Our target is a HEPN domain-containing protein from the TACK group of archaea. The site is mostly helical, with a nonpolar patch bordered by charged side chains.

Here is the target: MIDPYRRGWALRYLREAKAELEAARKMPYMAPSLILEAIRKARNAIYYSLGEPAFIENVVRENIEKPQAGNDPILKCLVEIEEMLQQLAQLEEVNEEKAMKQADSLIQLASEIVEAVIGEKVEE

And here is our starting binder, a nanobody: QVQLVESGGGSVQAGGSLRLSCAASGVTGRILYMGWFRQAPGKQREFVAAIFGSSGTPYYADSVKGRFTITRDNAKNTMYLQMDSLKPEDTAVYYCNASIAGGGGGLEDYWGQGTQVTVSS

Backbone model:
Amino acid sequence: MIDPYRRGWALRYLREAKAELEAARKMPYMAPSLILEAIRKARNAIYYSLGEPAFIENVVRENIEKPQAGNDPILKCLVEIEEMLQQLAQLEEVNEEKAMKQADSLIQLASEIVEAVIGEKVEE
Amino acid sequence: QVQLVESGGGSVQAGGSLRLSCAASGVTGRILYMGWFRQAPGKQREFVAAIFGSSGTPYYADSVKGRFTITRDNAKNTMYLQMDSLKPEDTAVYYCNASIAGGGGGLEDYWGQGTQVTVSS
């Protein structure tokens, strides 16, 4: 059961991620930063929906450092999101079209995860 | 009640291909993901692949990446696993798995009965 604090932050991060991605479409000179921040906020929305964010982050980091067979599919999903963030953060020049598609897909996935966990549809 | 029914298992020589199917019925909640796990004799059950959300975002275990492809038909609530370039180490019972949202929140996991895949040298 998700508590009101974590539920509130999960929903807020999701809305902010959507807004930042839309801003990236309108402001090309800021797009790389906005895209990366949108991805981070979508990840954070997932973290808050699943549990204490610091704990979830530690589990993900440990799995990146010491991968294990038999992993939970949600954990595998979170690990791959973190790897994508690390790759994007290291690029000197971001392919904006590709990064925009990655962010858009991640925000959609994050919405579906948050909705499933909280038992409510996330509306406009 | 939710039921997951696997099909498509069998025997094949190394380098061959198989396609597994998993049909979900009785689903009243939202499916967060459907996936495949496998268990070889004497080993722990391990993750193979999963497909998330309505957009169908796939994730794979490292040992099968590039050889296996997971897809889903949302209209039929049916998931497929295309297994190419099969190796003897892929021999296992393959289990369909789904994580489905309850009406009041939270996730419930469902499992199929399993289908045998045997890859001979």

Numbering runs sequentially along each chain, not by an antibody scheme. Every structure and binding outcome here is a computer prediction, not a measurement.

At the outset, the binder's L32, Y33, F47 and F52 gather around the target's P73 and I74, while CDR3 reaches target A116 and V117. Each step mutates the best binder so far, the incumbent. Mutated residues are always the binder's, and the partners they touch are the target's.

We begin with Y59H, in CDR2, where the tyrosine lies against K76, C77 and E80. The variant is predicted to weaken binding greatly, and we keep the starting design. The model cannot place it reliably; perhaps the smaller, more polar ring covers that helix poorly.

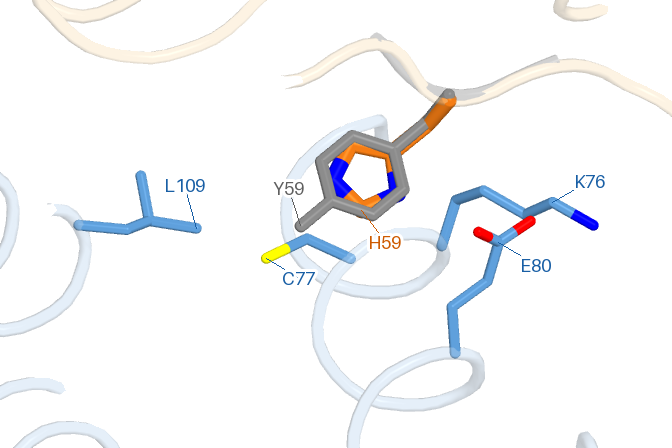
Y59H is overlaid on the starting pose near K76, C77 and E80, with the old side chain gray, the new one orange and target residues blue. In every panel, a dashed line is a polar contact in that particular model; a bond that most other predictions lack is treated as absent in the text.

Next come S55T and T57I, also in CDR2. S55 only grazes Q108 and E112, and T57 has no steady partner. The pair ranks higher and becomes the incumbent. T55 now rests on Q108, and I57 on S105 and L109. Added nonpolar contact probably helps, though we cannot divide the credit.

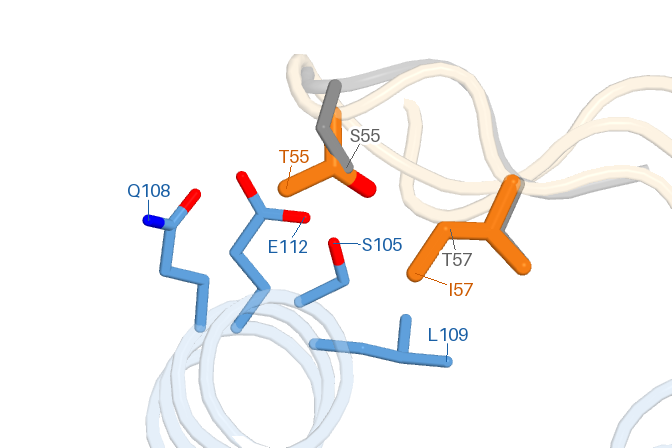
S55T and T57I appear with target S105, Q108, L109 and E112.

Now take S54K, where the serine hydrogen-bonds to E112 through both backbone and side chain. This is predicted to strengthen binding, and we carry it forward. Lysine keeps the backbone bond, lies along E112 and forms a salt bridge with E115. A long, positive side chain seems to suit this acidic edge.

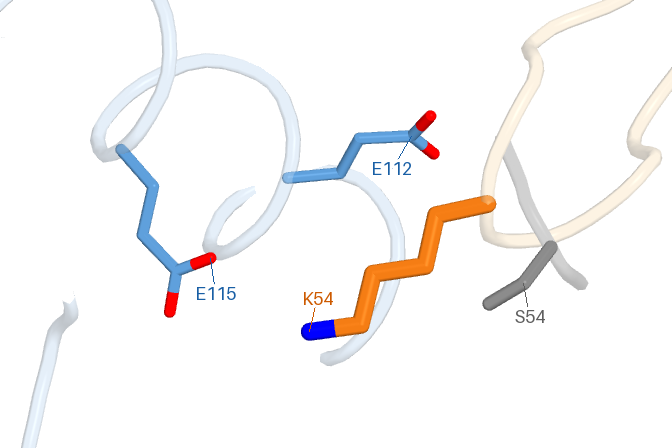
S54K is shown beside target E112 and E115.

Step four combines Y33F, in CDR1, with Y59I. Y33 touches P73 and I74, while Y59 spans K76, C77, E80 and now L109. The variant ranks far lower and is dropped. F33 keeps both partners, but I59 holds only C77, which casts suspicion on position 59 without clearing Y33F.

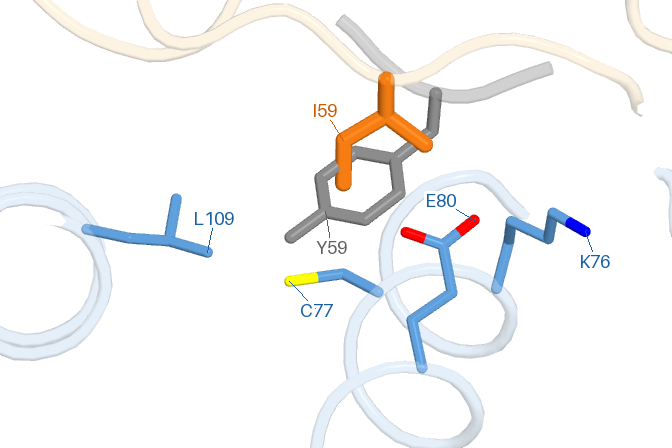
Y59I is shown with target K76, C77, E80 and L109.

Then we have R30Y, L32D and Y59H. In CDR1, R30 hydrogen-bonds to the backbone of E112, and L32 sits against E112, I113 and A116; Y59 has its usual partners. By the model, this variant is much less likely to bind. No dependable pose emerges. Aspartate near E112 could be repelled, but Y59H was already costly alone.

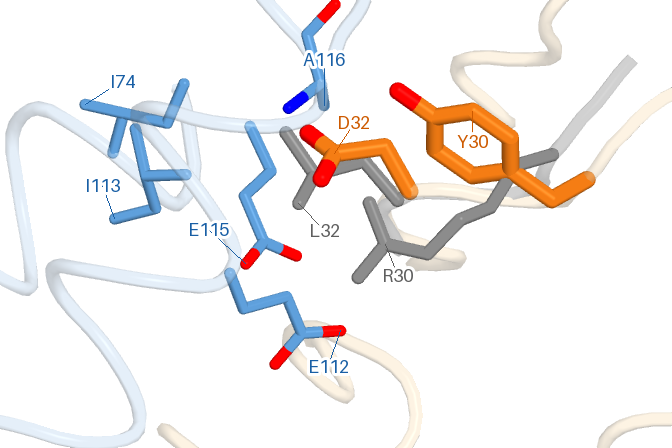
L32D and R30Y are overlaid on the incumbent's pose near target E112, I113, E115 and A116.

Step six joins K54V to G104Y and G105S in CDR3. K54 bridges to E115, G104 has no regular contact, and G105 brushes A116 through G119. The set is predicted to destabilize the complex severely. The salt bridge goes, as does the backbone bond from binder G106 to V117, and Y104 and S105 merely skim M1. Lost charge and a reshaped loop may both contribute.

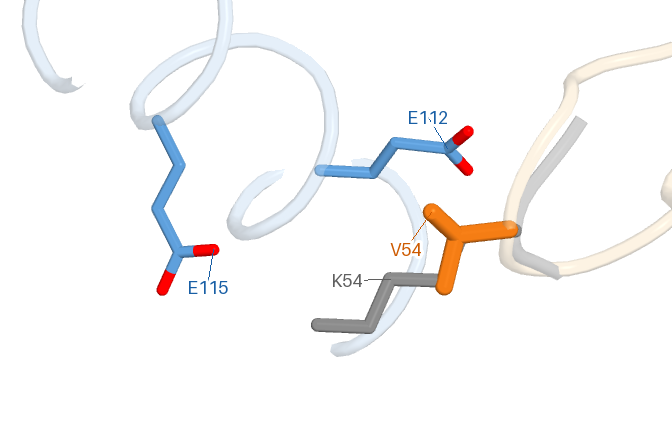
K54V appears next to target E112 and E115.

Consider R30K, L32V and Y59S, which replace the arginine bonded to E112, the leucine against I113 and the ring across C77. The result ranks far lower. K30 meets A116, but V32 and S59 hardly reach the target, so the shorter side chains probably leave gaps.

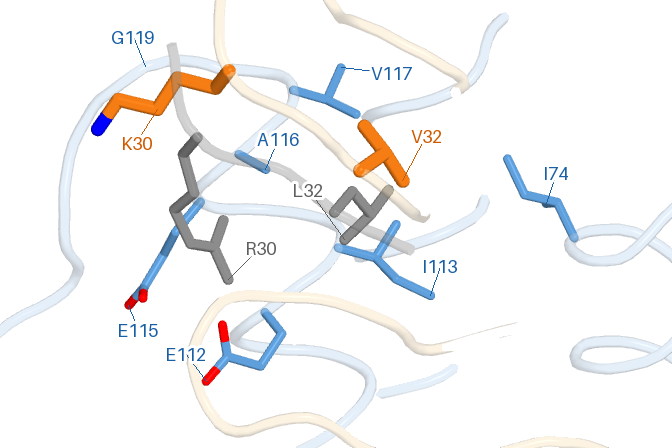
L32V and R30K are drawn with target residues including E112, I113 and A116.

Step eight pairs L32Q with G104E, changing the leucine on E112, I113 and A116 and a glycine with no lasting partner. It is predicted to be strongly deleterious. With no trustworthy pose, we can only infer that a polar amide suits the leucine's place poorly, or that glutamate disturbs CDR3.

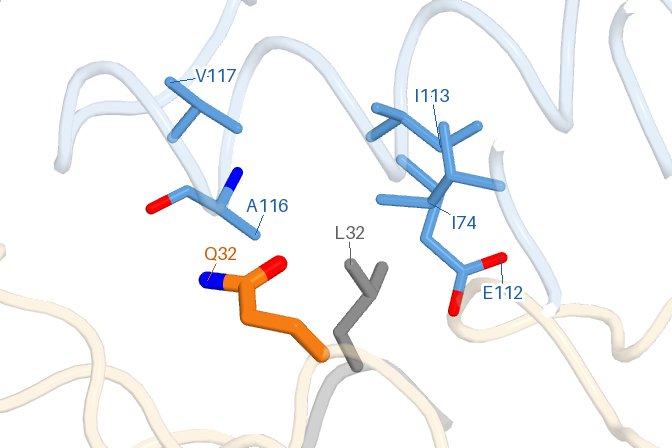
L32Q is superimposed on the incumbent's pose near target I74, I113 and A116.

Now Y59N comes alone, replacing the ring that covers K76, C77, E80 and L109. It is predicted to weaken binding sharply. Asparagine touches only K76, and binder D62 loses its salt bridge to that lysine. A small amide apparently cannot stand in for a broad ring.

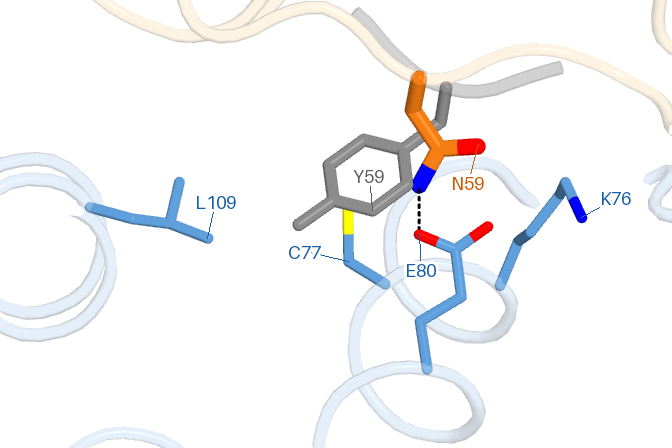
Y59N is shown among target K76, C77, E80 and L109.

Step ten brings G53S, K54V and T55S. All three original residues hydrogen-bond to E112; K54 also pairs with E115, and T55 touches Q108 and L109. This variant ranks lower. Their hydrogen bonds to E112 survive, but V54 cannot form the salt bridge and S55 loses L109, either of which might explain the drop.

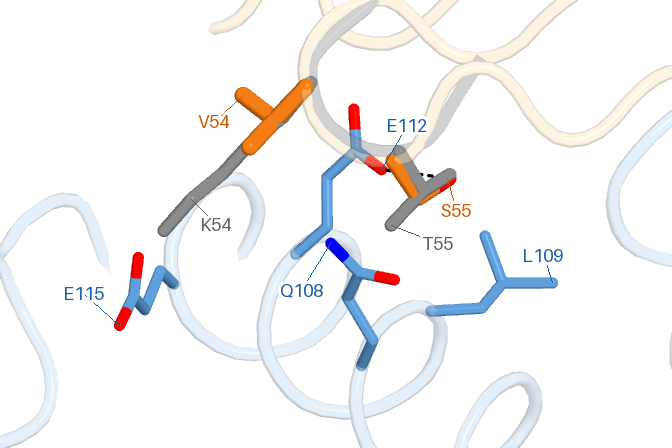
T55S and K54V appear with target Q108, L109, E112 and E115.

What about Y59I by itself, again replacing the tyrosine on K76, C77, E80 and L109? By the model, it is far less likely to bind, so this mutation is costly even without Y33F. Isoleucine retains all those partners except L109. The contacts hardly explain so large an effect; a flat ring may simply fit better than a branched chain.

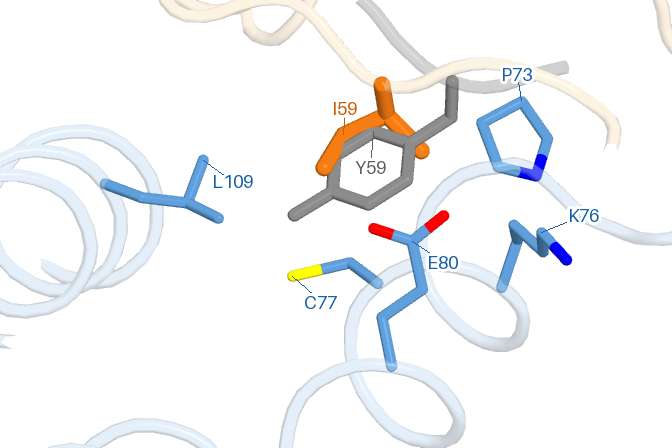
Y59I is drawn with target P73, K76, C77, E80 and L109.

We turn to CDR3 with G104A and G106A. G104 has no stable partner, while G106 bonds backbone to backbone with V117. The pair is predicted to be deleterious, leaving the step-three design as incumbent. A104 gains a backbone bond to M1, but A106 lets go of V117, and binder L107 leaves A116 and V117. The loop may need glycine's flexibility to lie there.

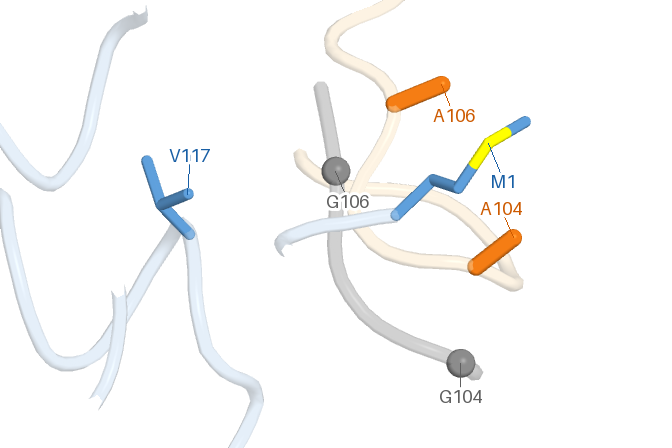
G104A and G106A are shown with target M1 and V117.

Step thirteen combines G53S and P58T in CDR2 with G103R in CDR3. G53 bonds to E112 through its backbone, and the other two make no consistent contact. The trio is predicted to stabilize the complex and becomes the incumbent. S53 keeps that bond, while T58 and R103 remain without partners. Elsewhere, binder L32 gains I74 and Y59 hydrogen-bonds to E80, though other contacts go, including binder D62's salt bridge. The effect may be indirect, through loop shape; the contacts don't settle it.

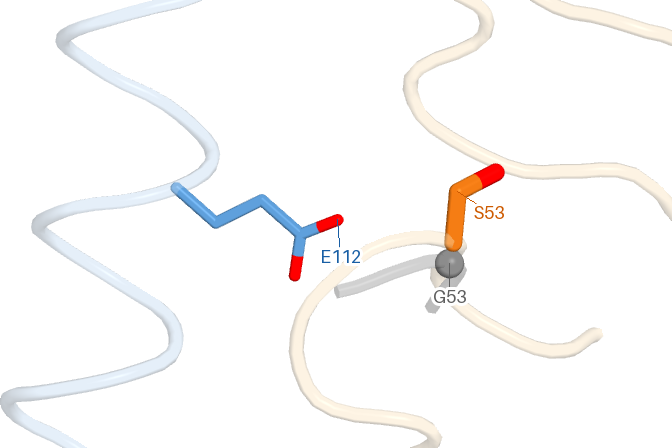
G53S is shown beside target E112.

On this incumbent we try K54H and Y59F. K54 pairs with E115, and Y59 hydrogen-bonds to E80. The variant ranks lower and is set aside. Both interactions vanish, although H54 still holds E112 and F59 keeps the ring's packing. That preserved packing may be why the loss is milder than with other replacements of Y59.

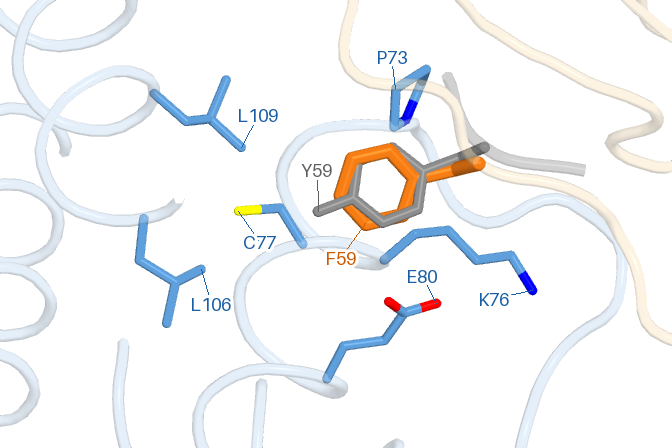
Y59F appears with target residues including K76, C77, E80 and L109.

Next are F52L and Y59R. In CDR2, F52 lies across P73, L109, E112 and I113, while Y59 covers the neighboring surface around C77. The pair is predicted to destabilize the complex greatly. The model finds no convincing arrangement, plausibly because two central aromatic rings are gone at once.

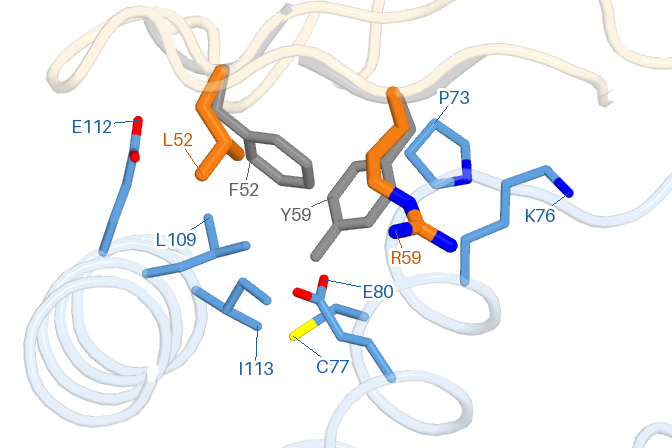
Y59R and F52L are overlaid on the incumbent's pose near target P73, C77, L109 and I113.

Step sixteen is Y33V alone, at the tyrosine resting on P73 and I74. It ranks much lower. Valine reaches only P73; binder F52 also loses that proline, and Y59 loses its hydrogen bond to E80. The large ring probably both covers I74 and helps seat the other aromatics.

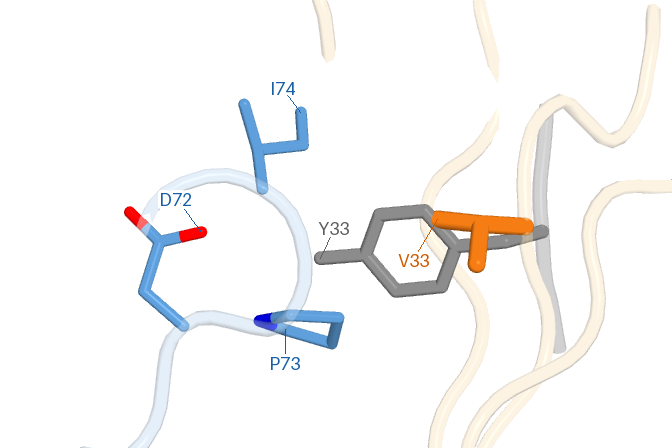
Y33V is shown with target D72, P73 and I74.

Now we have R30Y, L32N and Y59M. Here R30 bridges to E115 and touches A116, L32 nestles among I74, E112, I113 and A116, and Y59 lies over C77 and bonds to E80. The combination is predicted to be highly deleterious. Its pose is too uncertain to read, but losing a charge, a nonpolar contact and a ring could each matter.

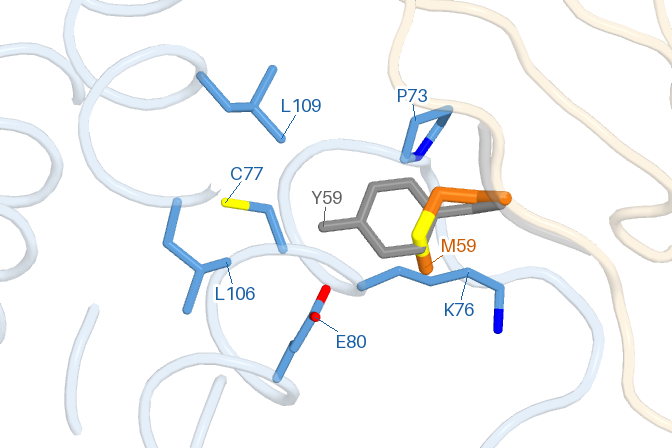
Y59M is superimposed on the incumbent's pose near target K76, C77, E80 and L109.

Step eighteen brings T55Y, Y59H and G106V. T55 engages Q108 and E112, Y59 spans K76, C77, E80 and L109, and G106 bonds to V117. These mutations are predicted to weaken binding substantially. Y55 loses the side-chain bond to E112, and V106 only grazes M1. H59 still bonds to E80 but otherwise holds just C77, suggesting that the hydrogen bond alone is not enough.

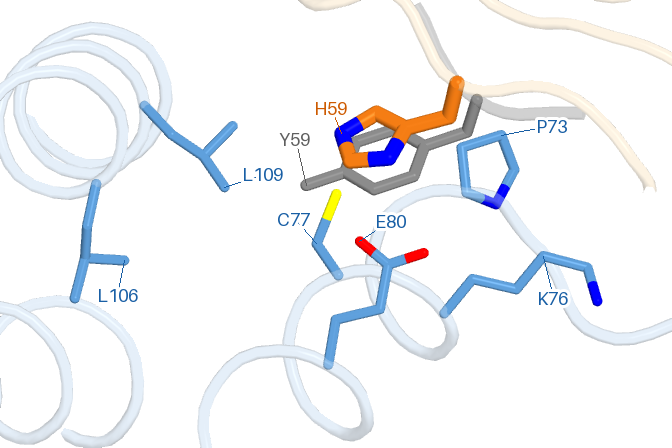
Y59H is drawn with target residues including K76, C77, E80 and L109.

So the best design is the one from step thirteen, carrying G53S, S54K, S55T, T57I, P58T and G103R. It ranks far higher than the start.

Its sequence is: QVQLVESGGGSVQAGGSLRLSCAASGVTGRILYMGWFRQAPGKQREFVAAIFSKTGITYYADSVKGRFTITRDNAKNTMYLQMDSLKPEDTAVYYCNASIAGRGGGLEDYWGQGTQVTVSS

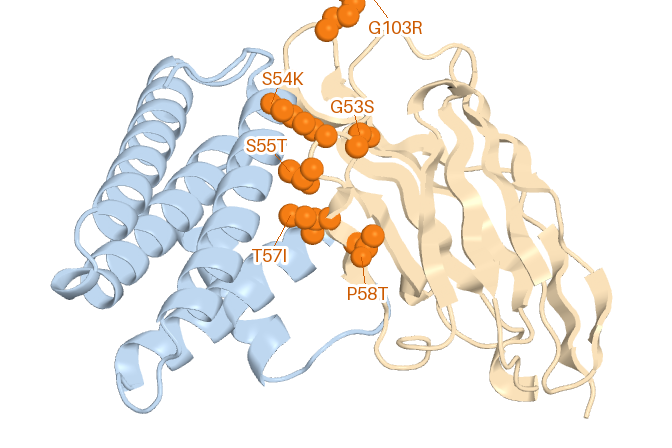
The whole final complex shows the target in pale blue and the binder in pale orange, with side chains that differ from the start as orange spheres.

What, then, does this target want? The predictions favor a nonpolar, aromatic center, with binder L32, Y33 and F52 covering target P73, I74, L109 and I113. Of those three, only Y33 is tested alone. Beside them, the predictions favor tyrosine at binder position 59, its ring across target K76 and C77 and its hydroxyl toward E80.

At the acidic edge, they favor a CDR2 backbone that hydrogen-bonds to target E112 from positions 53 to 55, with lysine at 54 reaching E115. Binder T55 and I57, as a pair, add packing along that helix, and glycine at 106 appears to let CDR3 bond to target V117.

The things to avoid, by the model, are replacing the binder's Y59, shrinking Y33, and probably also making position 32 small or polar, removing the charge at 54, or adding a side chain at 106.